Client: The target is a GreA/GreB family elongation factor from a Peptococcaceae bacterium.

Target sequence: MKKLSISIHAFESILESLVKLEEERDLILEYYVDPNDRARISQLIEKYIETIDLFLGIVEREDTWDKKLPLVTLDCEVEVEDILTQVRQKLRLVNATDEIKHGDVSIFSAPGNALLLKKTGSIVELELPAGKKKYRITGINAII

Starting minibinder sequence: MSLEEKIKEYEKEARKLKRIQKKLLAKLAKAKKEGNKLLQEIFEKRLKYHEETFKKRVKEIFQ

Backbone model:
Amino acid sequence: MKKLSISIHAFESILESLVKLEEERDLILEYYVDPNDRARISQLIEKYIETIDLFLGIVEREDTWDKKLPLVTLDCEVEVEDILTQVRQKLRLVNATDEIKHGDVSIFSAPGNALLLKKTGSIVELELPAGKKKYRITGINAII
Amino acid sequence: MSLEEKIKEYEKEARKLKRIQKKLLAKLAKAKKEGNKLLQEIFEKRLKYHEETFKKRVKEIFQ
């Protein structure tokens, strides 16, 4: 059974982000006044946790310094490439709905949701400050 | 913070911990039944982290 493997450092990074998400759930939901939005965001959080639980249960841990991840996770860095111009940029997936720093994308925003749990090589349509364009995911890395 | 506000904050934290524990204990029981040692380790670590976080928050609330 040839399978997904990630470094032990990347594995621990995913686990730490998962624990933080569980602890911060109620604070995150307070940003959403509309009950329908709160229910939607709550369901997104639960689906993410369930998917990551399944992922963590099947990966092998390697004692390396490799930060590479097989899928887009919370608190990771994603490199995307505009499929027309081949211009690349790096994005950081964050769980806060607070002020976005340069390069940060909330997992609860439309572009963040489009990226979350996607694999390297996936083509996604993202609305970023440069406009609505199609991008290829070219790299996914844990932030250590 | 008044005593009443401290008690409300404690109860909020306690309810949060109970919800998290219930979910993680169910997942841990399933992992044990399936013999998945990696998931057992993961869920035990998450339970410990949340319990320690709760203890810290209670200490801060009543300080």
């Amino acid at each position: 059974m040839k399978k997904l493997s990630i470094s032990i450092h990347a594995f621990e990074s995913i686990l730490e982000s998962l624990v933080k998400l569980e602890e911060e759930r109620d604070l995150i939901l307070e940003y959403y006044v509309d009950p329908n939005d709160r229910a939607r965001i709550s369901q997104l959080i639960e689906k993410y946790i369930e998917t990551i639980d399944l992922f963590l249960g099947i990966v092998e841990r390697e004692d390396t310094w490799d930060k590479k991840l097989p899928l887009v996770t919370l608190d990771c860095e994603v490199e995307v490439e505009d499929i027309l111009t081949q211009v690349r940029q790096k994005l950081r997936l964050v769980n806060a709905t607070d002020e976005i720093k340069h390069g940060d994308v909330s997992i609860f925003s439309a572009p963040g949701n489009a990226l979350l749990l996607k694999k390297t090589g996936s083509i996604v349509e993202l609305e970023l400050p440069a406009g609505k364009k199609k991008y290829r995911i070219t790299g996914i890395n844990a932030i250590i | 913070m008044s005593l009443e506000e401290k008690i409300k904050e404690y109860e909020k934290e306690a309810r949060k911990l109970k919800r998290i524990q219930k979910k993680l204990l169910a997942k841990l029981a399933k992992a044990k039944k399936e013999g998945n040692k990696l998931l057992q380790e993961i869920f035990e670590k998450r339970l410990k982290y949340h319990e320690e976080t709760f203890k810290k928050r209670v200490k801060e609330i009543f300080q």

Consultant: Every structure here is predicted, and the binding outcomes are computed from those models, not measured.

Client: The first step puts p.Ile20Phe in the binder's helix 1 and p.Leu38Arg in helix 2. What happens?

Consultant: The pair is predicted to weaken binding. Both original residues only graze the target. Arg38 forms salt bridges with target Glu12 and Glu16, but Phe20 finds no lasting partner and the binder sits differently, so the new bridges may come at the expense of the original fit.

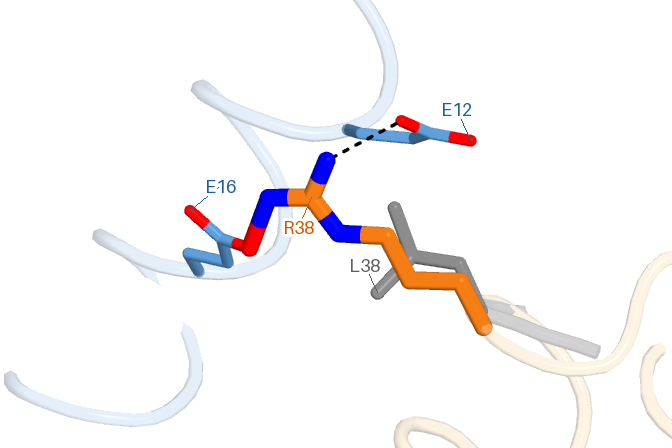
p.Leu38Arg near target Glu12 and Glu16, with the old binder overlaid on the new pose, the old side chain gray, the new one orange and target residues blue. The close-ups each come from a single predicted structure, whose polar contacts are dashed; the text counts only contacts that most of the models share.

Client: What about p.Leu39Ala with p.Tyr49Asp, both in helix 2?

Consultant: They are predicted to be severely damaging. Leu39 rests on target Gly57 and Tyr49 on target Val19, whereas the variant cannot be placed reliably. Trimming one contact and putting a carboxylate near an acidic helix could both contribute.

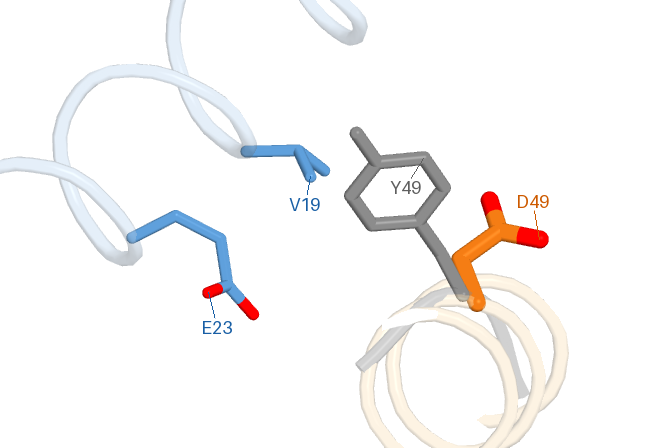
p.Tyr49Asp overlaid on the earlier pose, beside target Val19 and Glu23.

Client: And p.Leu38Val with p.Ile42Val, in the same helix?

Consultant: This step is expected to enhance affinity, and it becomes the working design. Val38 meets target Phe11, where leucine only skimmed nearby surface. Val42 keeps isoleucine's contacts with target Phe11 and Leu56 and adds Leu15. Compact side chains seem to suit this hydrophobic patch, though neither mutation can take the credit alone.

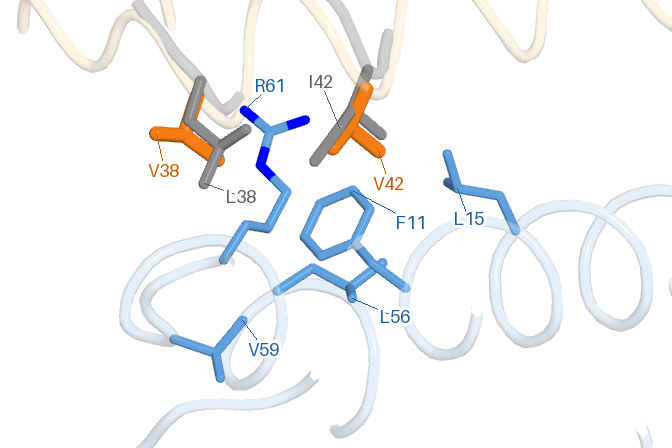
p.Ile42Val and p.Leu38Val among target Phe11, Leu15, Leu56, Val59 and Arg61.

Client: How do p.Lys16Tyr in helix 1 and p.Phe43Ile in helix 2 fare?

Consultant: They are predicted to weaken binding greatly. Lys16 holds target Glu23 through a salt bridge and a backbone hydrogen bond, while Phe43 leans on target Asp53. Neither replacement keeps a steady contact. The binder also shifts, taking its Leu39 off target Gly57 and its His50 off target Val19.

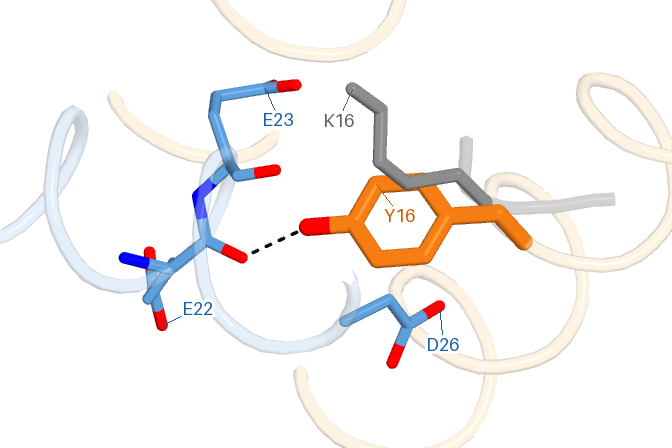
p.Lys16Tyr near target Glu22, Glu23 and Asp26.

Client: What if p.Lys16His comes with p.Arg46Val?

Consultant: That is expected to reduce affinity sharply. Arg46, in helix 2, lays its long chain across target Leu15, Leu18 and Val19 and pairs its charge with Glu22 and Asp53. Valine has neither the reach nor the charge, and histidine is probably a poor substitute for Lys16. No dependable binding mode emerges.

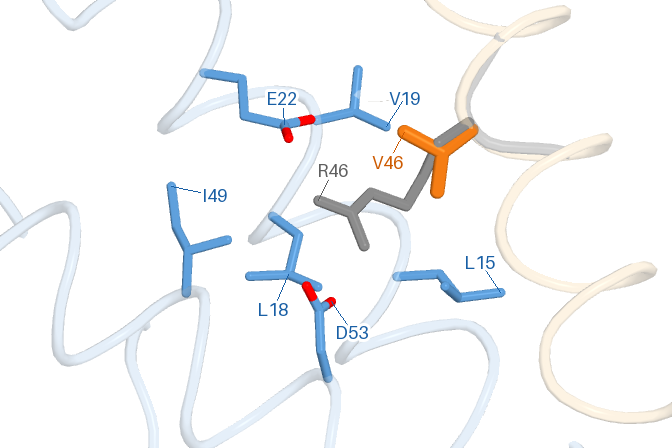
p.Arg46Val overlaid on the earlier pose, with target Leu15, Leu18, Val19, Glu22 and Asp53.

Client: What comes of p.Leu39Arg and p.His50Trp in helix 2?

Consultant: The combination is predicted to be highly damaging. His50 fits against target Val19 and hydrogen-bonds to Glu22 and Glu23, where tryptophan may be too bulky. Arginine also replaces the nonpolar side chain covering target Gly57. The variant's placement is uncertain, so both explanations are inferences.

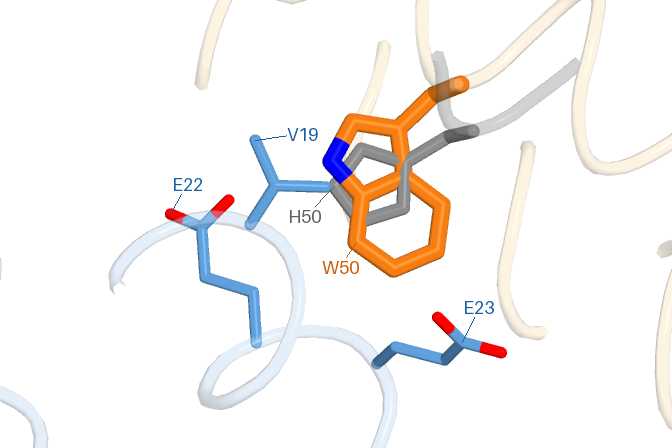
p.His50Trp beside target Val19, Glu22 and Glu23.

Client: And p.Arg19Gln with p.Lys27Leu in helix 1?

Consultant: These are predicted to weaken binding substantially. Arg19 and Lys27 form salt bridges with target Asp26 and Asp53, respectively. With both neutralized, the binder adopts another orientation, with Gln19 on target Leu54 and Leu27 just brushing the patch around target Phe11. The charges probably help align the helix.

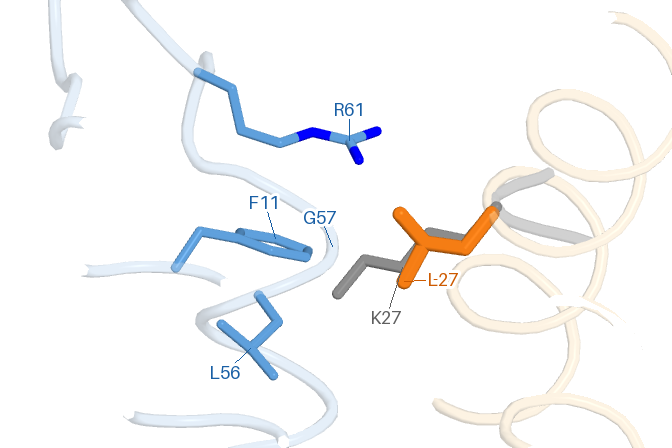
p.Lys27Leu near target Phe11, Leu56, Gly57 and Arg61, with the old binder overlaid on the new pose.

Client: What do p.Glu9Leu and p.Tyr49Arg do?

Consultant: They are predicted to be advantageous, and both join the working design. Tyr49 hydrogen-bonds to target Glu12; Arg49 forms salt bridges with target Glu12 and Glu16 while still covering Val19. Binder Arg57 also regains a bridge to target Glu23. Arginine plausibly suits this hydrophobic spot bordered by acids. Position 9, in helix 1, has no stable target contact either way, though an indirect contribution is possible.

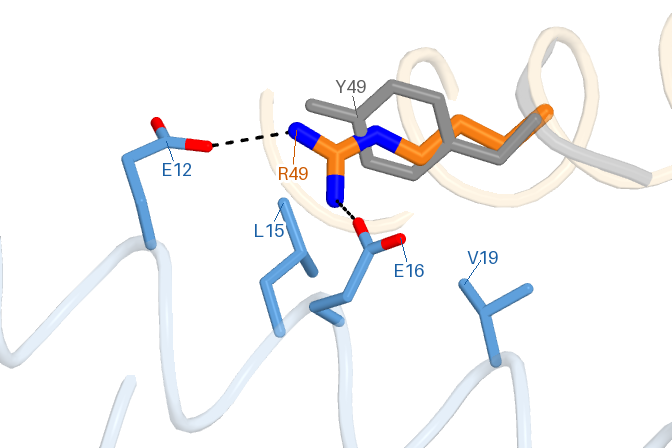
p.Tyr49Arg with target Glu12, Leu15, Glu16 and Val19.

Client: How about p.Leu24Tyr in helix 1 and p.Lys45Arg in helix 2?

Consultant: This step is expected to reduce affinity. Tyr24 packs and hydrogen-bonds with target Glu22, which leucine scarcely reaches. Arg45 keeps lysine's bridge to target Glu12 and stays near the positive target Arg61, but no longer lies against Leu15. That lost packing may outweigh the gain.

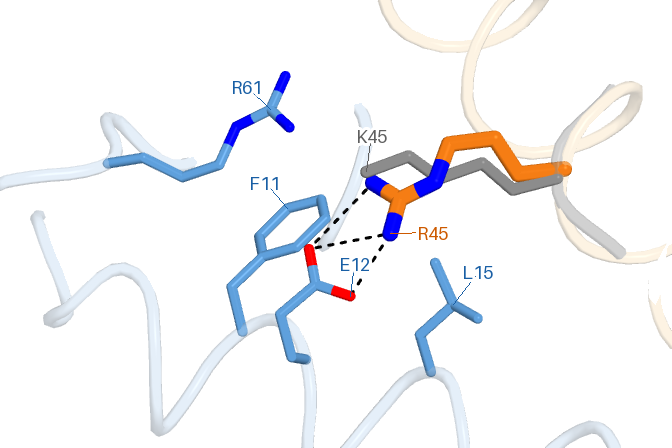
p.Lys45Arg among target Phe11, Glu12, Leu15 and Arg61.

Client: And p.Ile20Leu with p.Glu41Ala?

Consultant: They are predicted to weaken binding. Leu20 meets target Glu22 as isoleucine does, but Ala41, in helix 2, gives up the salt bridge to target Arg61. Binder Lys16 also loses its bridge to target Glu23, and binder Val42 leaves target Leu56. The missing charge pairs are a likely cause.

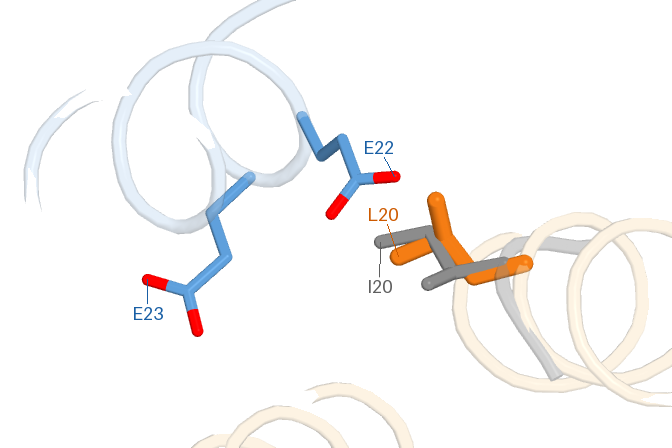
p.Ile20Leu beside target Glu22 and Glu23.

Client: What follows from p.Lys27Asp plus p.Glu41Phe?

Consultant: The pair is predicted to be very damaging. It removes the salt-bridge partners of target Asp53 and Arg61, and no trustworthy arrangement is found. In the earlier pose, Asp27 would face target Asp53, presumably turning attraction into repulsion.

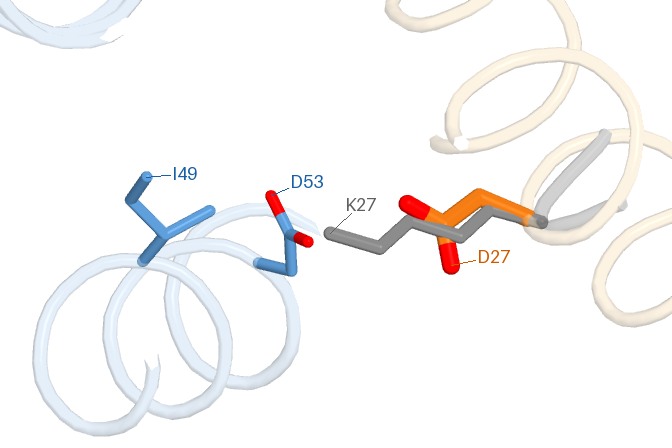
p.Lys27Asp overlaid on the earlier pose, near target Ile49 and Asp53.

Client: What about p.Phe43Leu with p.Lys45Glu?

Consultant: They are predicted to be tolerated, with essentially no change, and are not carried forward. Leu43 lets go of target Asp53, while binder Leu39 moves onto it from target Gly57. Glu45 loses the bridge to target Glu12 and most contact with Leu15, but removes a positive charge beside target Arg61. These effects may cancel.

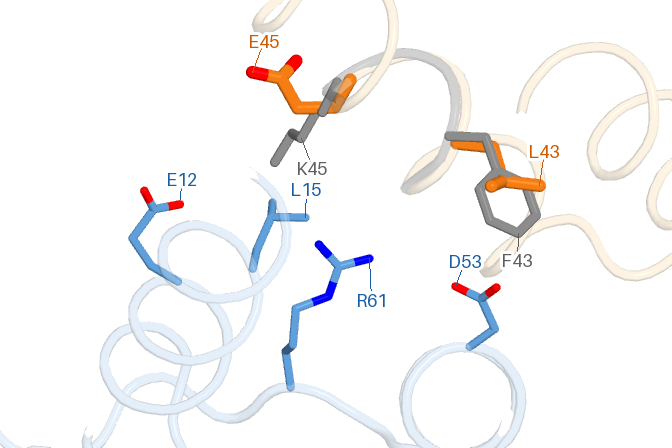
p.Lys45Glu and p.Phe43Leu with target Glu12, Leu15, Asp53 and Arg61.

Client: And p.Arg19Gln again, now with p.Ile20Val?

Consultant: This combination is expected to reduce affinity. Val20 still rests on target Glu22, but Gln19 drops the bridge to target Asp26, and binder Lys16 loses its polar bonds to target Glu23. Arg19 appears useful despite lying near the positive target Arg25.

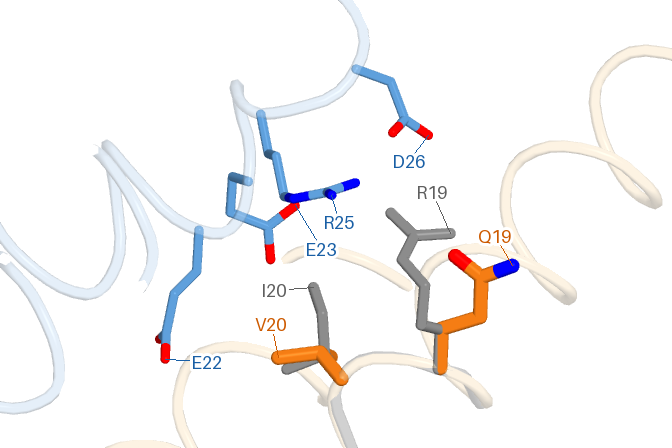
p.Ile20Val and p.Arg19Gln near target Glu22, Glu23, Arg25 and Asp26.

Client: How do p.Ala14Val in helix 1 and p.Thr53Ile in helix 2 turn out?

Consultant: They are predicted to strengthen binding and enter the working design. Ile53 lies against target Glu23 as threonine does, and position 14 has no steady target partner before or after. The contacts do not explain the gain, though isoleucine may offer more packing surface or a steadier helix.

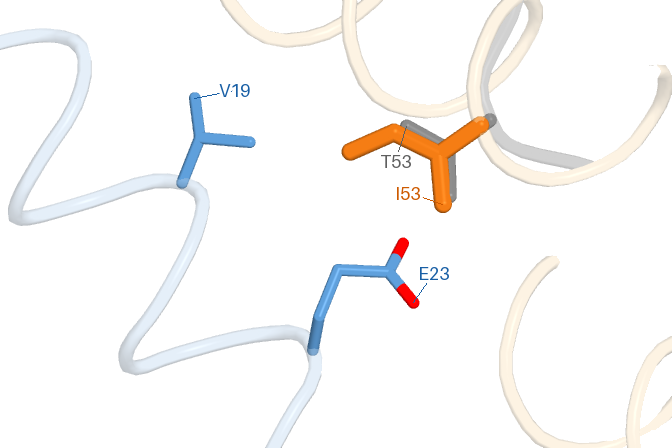
p.Thr53Ile beside target Val19 and Glu23.

Client: What is the effect of p.Leu24Val with p.Leu39Asp?

Consultant: They are expected to reduce affinity greatly. Position 24 stays marginal. Asp39 trades leucine's packing on target Gly57 for a glancing contact and brings negative charge toward target Asp53, probably an unfavorable exchange. Binder Val42 also leaves target Phe11, and binder Arg46 swaps packing on target Val19 for Glu22.

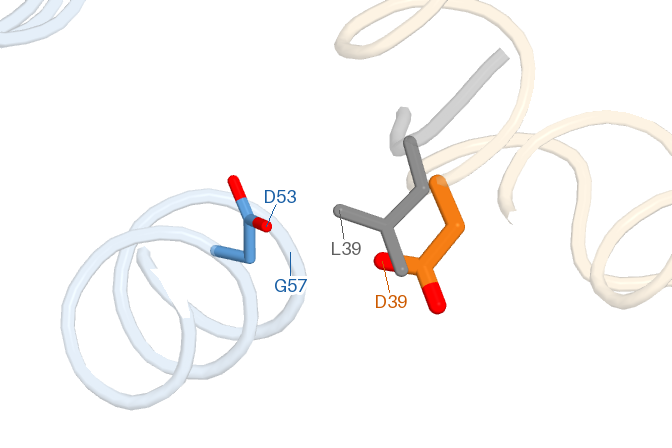
p.Leu39Asp near target Asp53 and Gly57.

Client: And p.Lys12Leu with p.Lys27Asp, both in helix 1?

Consultant: This step is predicted to be strongly damaging. Lys12 has only a faint contact with target Glu30 to lose. Asp27, however, replaces the bridge to target Asp53 with like charges side by side, and binder Lys23 loses its bridge to target Glu46. Both steps containing Asp27 fare badly, which points to repulsion without isolating it.

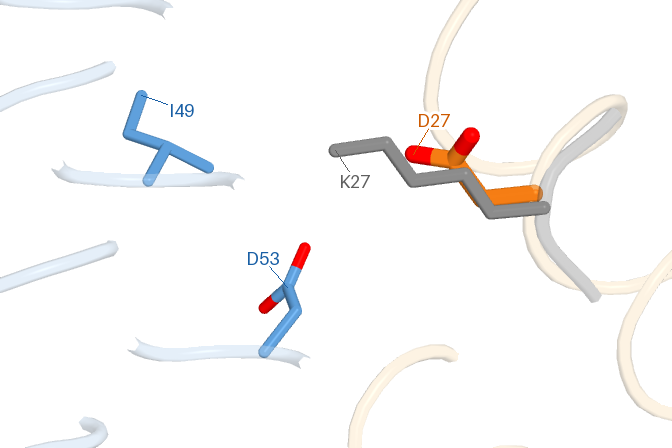
p.Lys27Asp beside target Ile49 and Asp53.

Client: What happens with p.Lys16Ile and p.Ile53His?

Consultant: They are predicted to weaken binding drastically. Lys16 and Ile53 converge on target Glu23 from different helices, and the variant has no reliable placement. Isoleucine cannot supply lysine's salt bridge or side-chain hydrogen bond. Every Lys16 replacement accompanies a large setback, although always alongside another mutation.

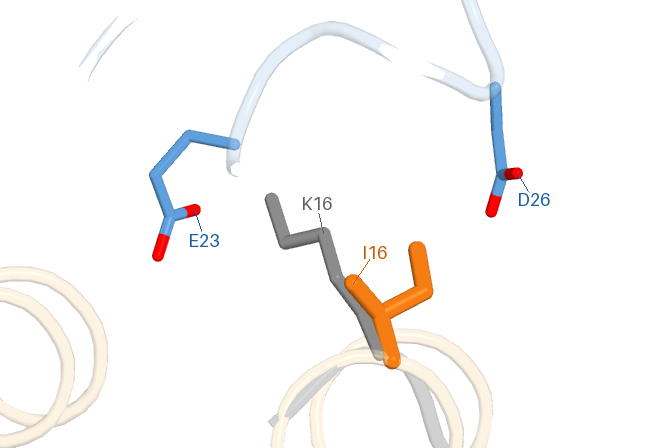
p.Lys16Ile overlaid on the earlier pose, near target Glu23 and Asp26.

Client: How about p.Val42Tyr with p.His50Ala?

Consultant: The pair is expected to reduce affinity steeply. Tyr42 retains target Phe11 and Leu56, reaches Gly57 and hydrogen-bonds to Asp53, but Ala50 abandons target Val19 and Glu23. Binder Glu41 also loses its bridge to target Arg61, and binder Arg46 leaves target Val19. Tyrosine's bulk may disturb its neighbors while alanine leaves a gap.

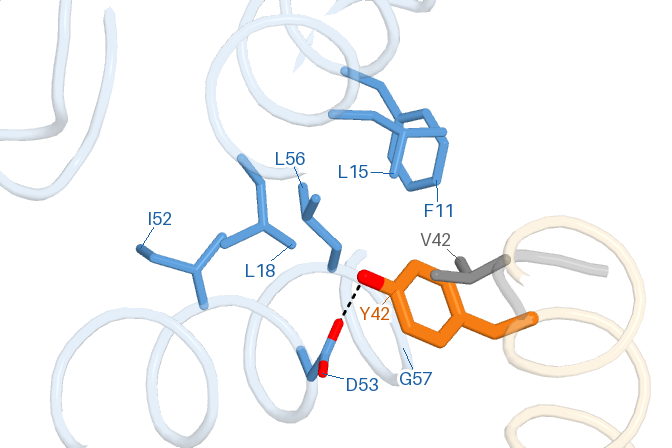
p.Val42Tyr among target Phe11, Asp53, Leu56 and Gly57.

Client: And p.Arg49Ile with p.Ile53Tyr?

Consultant: These are predicted to be damaging. Ile49 still covers target Val19 but forfeits the salt bridge to target Glu16. Tyr53 keeps target Glu23 and adds Val19, while binder Val42 leaves target Leu56. The added packing apparently fails to make up for the losses.

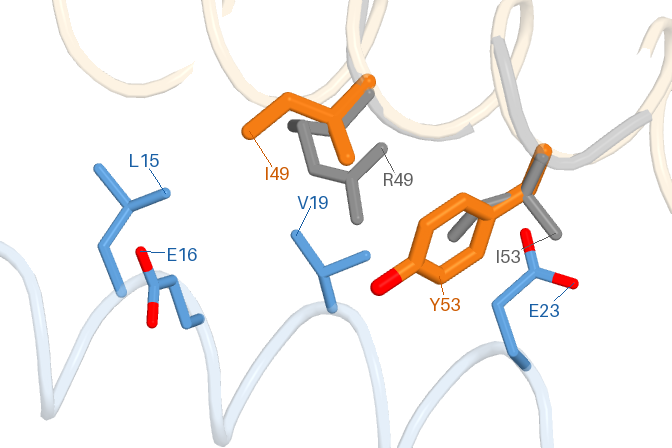
p.Arg49Ile and p.Ile53Tyr with target Leu15, Glu16, Val19 and Glu23.

Client: Which design comes out best overall?

Consultant: The working design carrying p.Glu9Leu, p.Ala14Val, p.Leu38Val, p.Ile42Val, p.Tyr49Arg and p.Thr53Ile. Together these are predicted to strengthen binding greatly over the start, with a confidently modelled interface.

Final sequence: MSLEEKIKLYEKEVRKLKRIQKKLLAKLAKAKKEGNKVLQEVFEKRLKRHEEIFKKRVKEIFQ

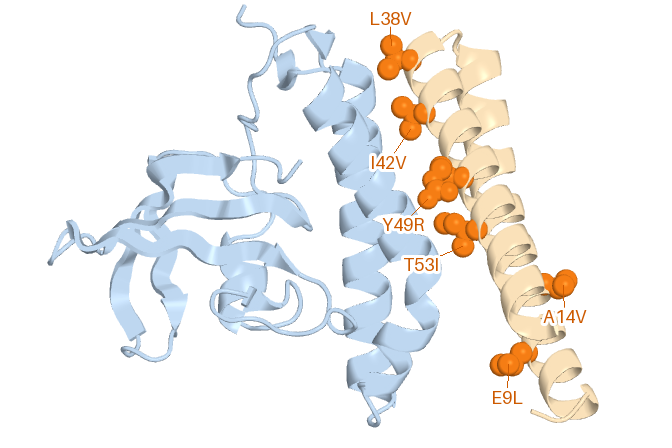
The whole final complex, with the target pale blue, the binder pale orange and side chains that differ from the start as orange spheres.

Client: So what does this target want from a binder?

Consultant: The predictions favor positive side chains matched to its acidic surface. On helix 1, binder Lys16, Arg19, Lys23 and Lys27 pair with target Glu23, Asp26, Glu46 and Asp53, respectively. On helix 2, binder Arg46 and Arg49 combine salt bridges with packing around target Val19, and binder His50 adds packing and a hydrogen bond to target Glu23. Binder Glu41 supplies the opposite charge for target Arg61.

They also favor modest hydrophobic side chains on the binder: valines at 38 and 42 near target Phe11, leucine at 39 over target Gly57, and isoleucine at 53 against target Glu23. Binder positions 43 and 45 look more flexible, at least when changed together.

They disfavor aspartate at binder positions 27, 39 or 49, loss of the charges at 16, 19, 27, 41, 46 or 49, a large ring at 42, and a much larger or smaller residue at 50. Because the mutations come in pairs, each single-position preference remains an inference.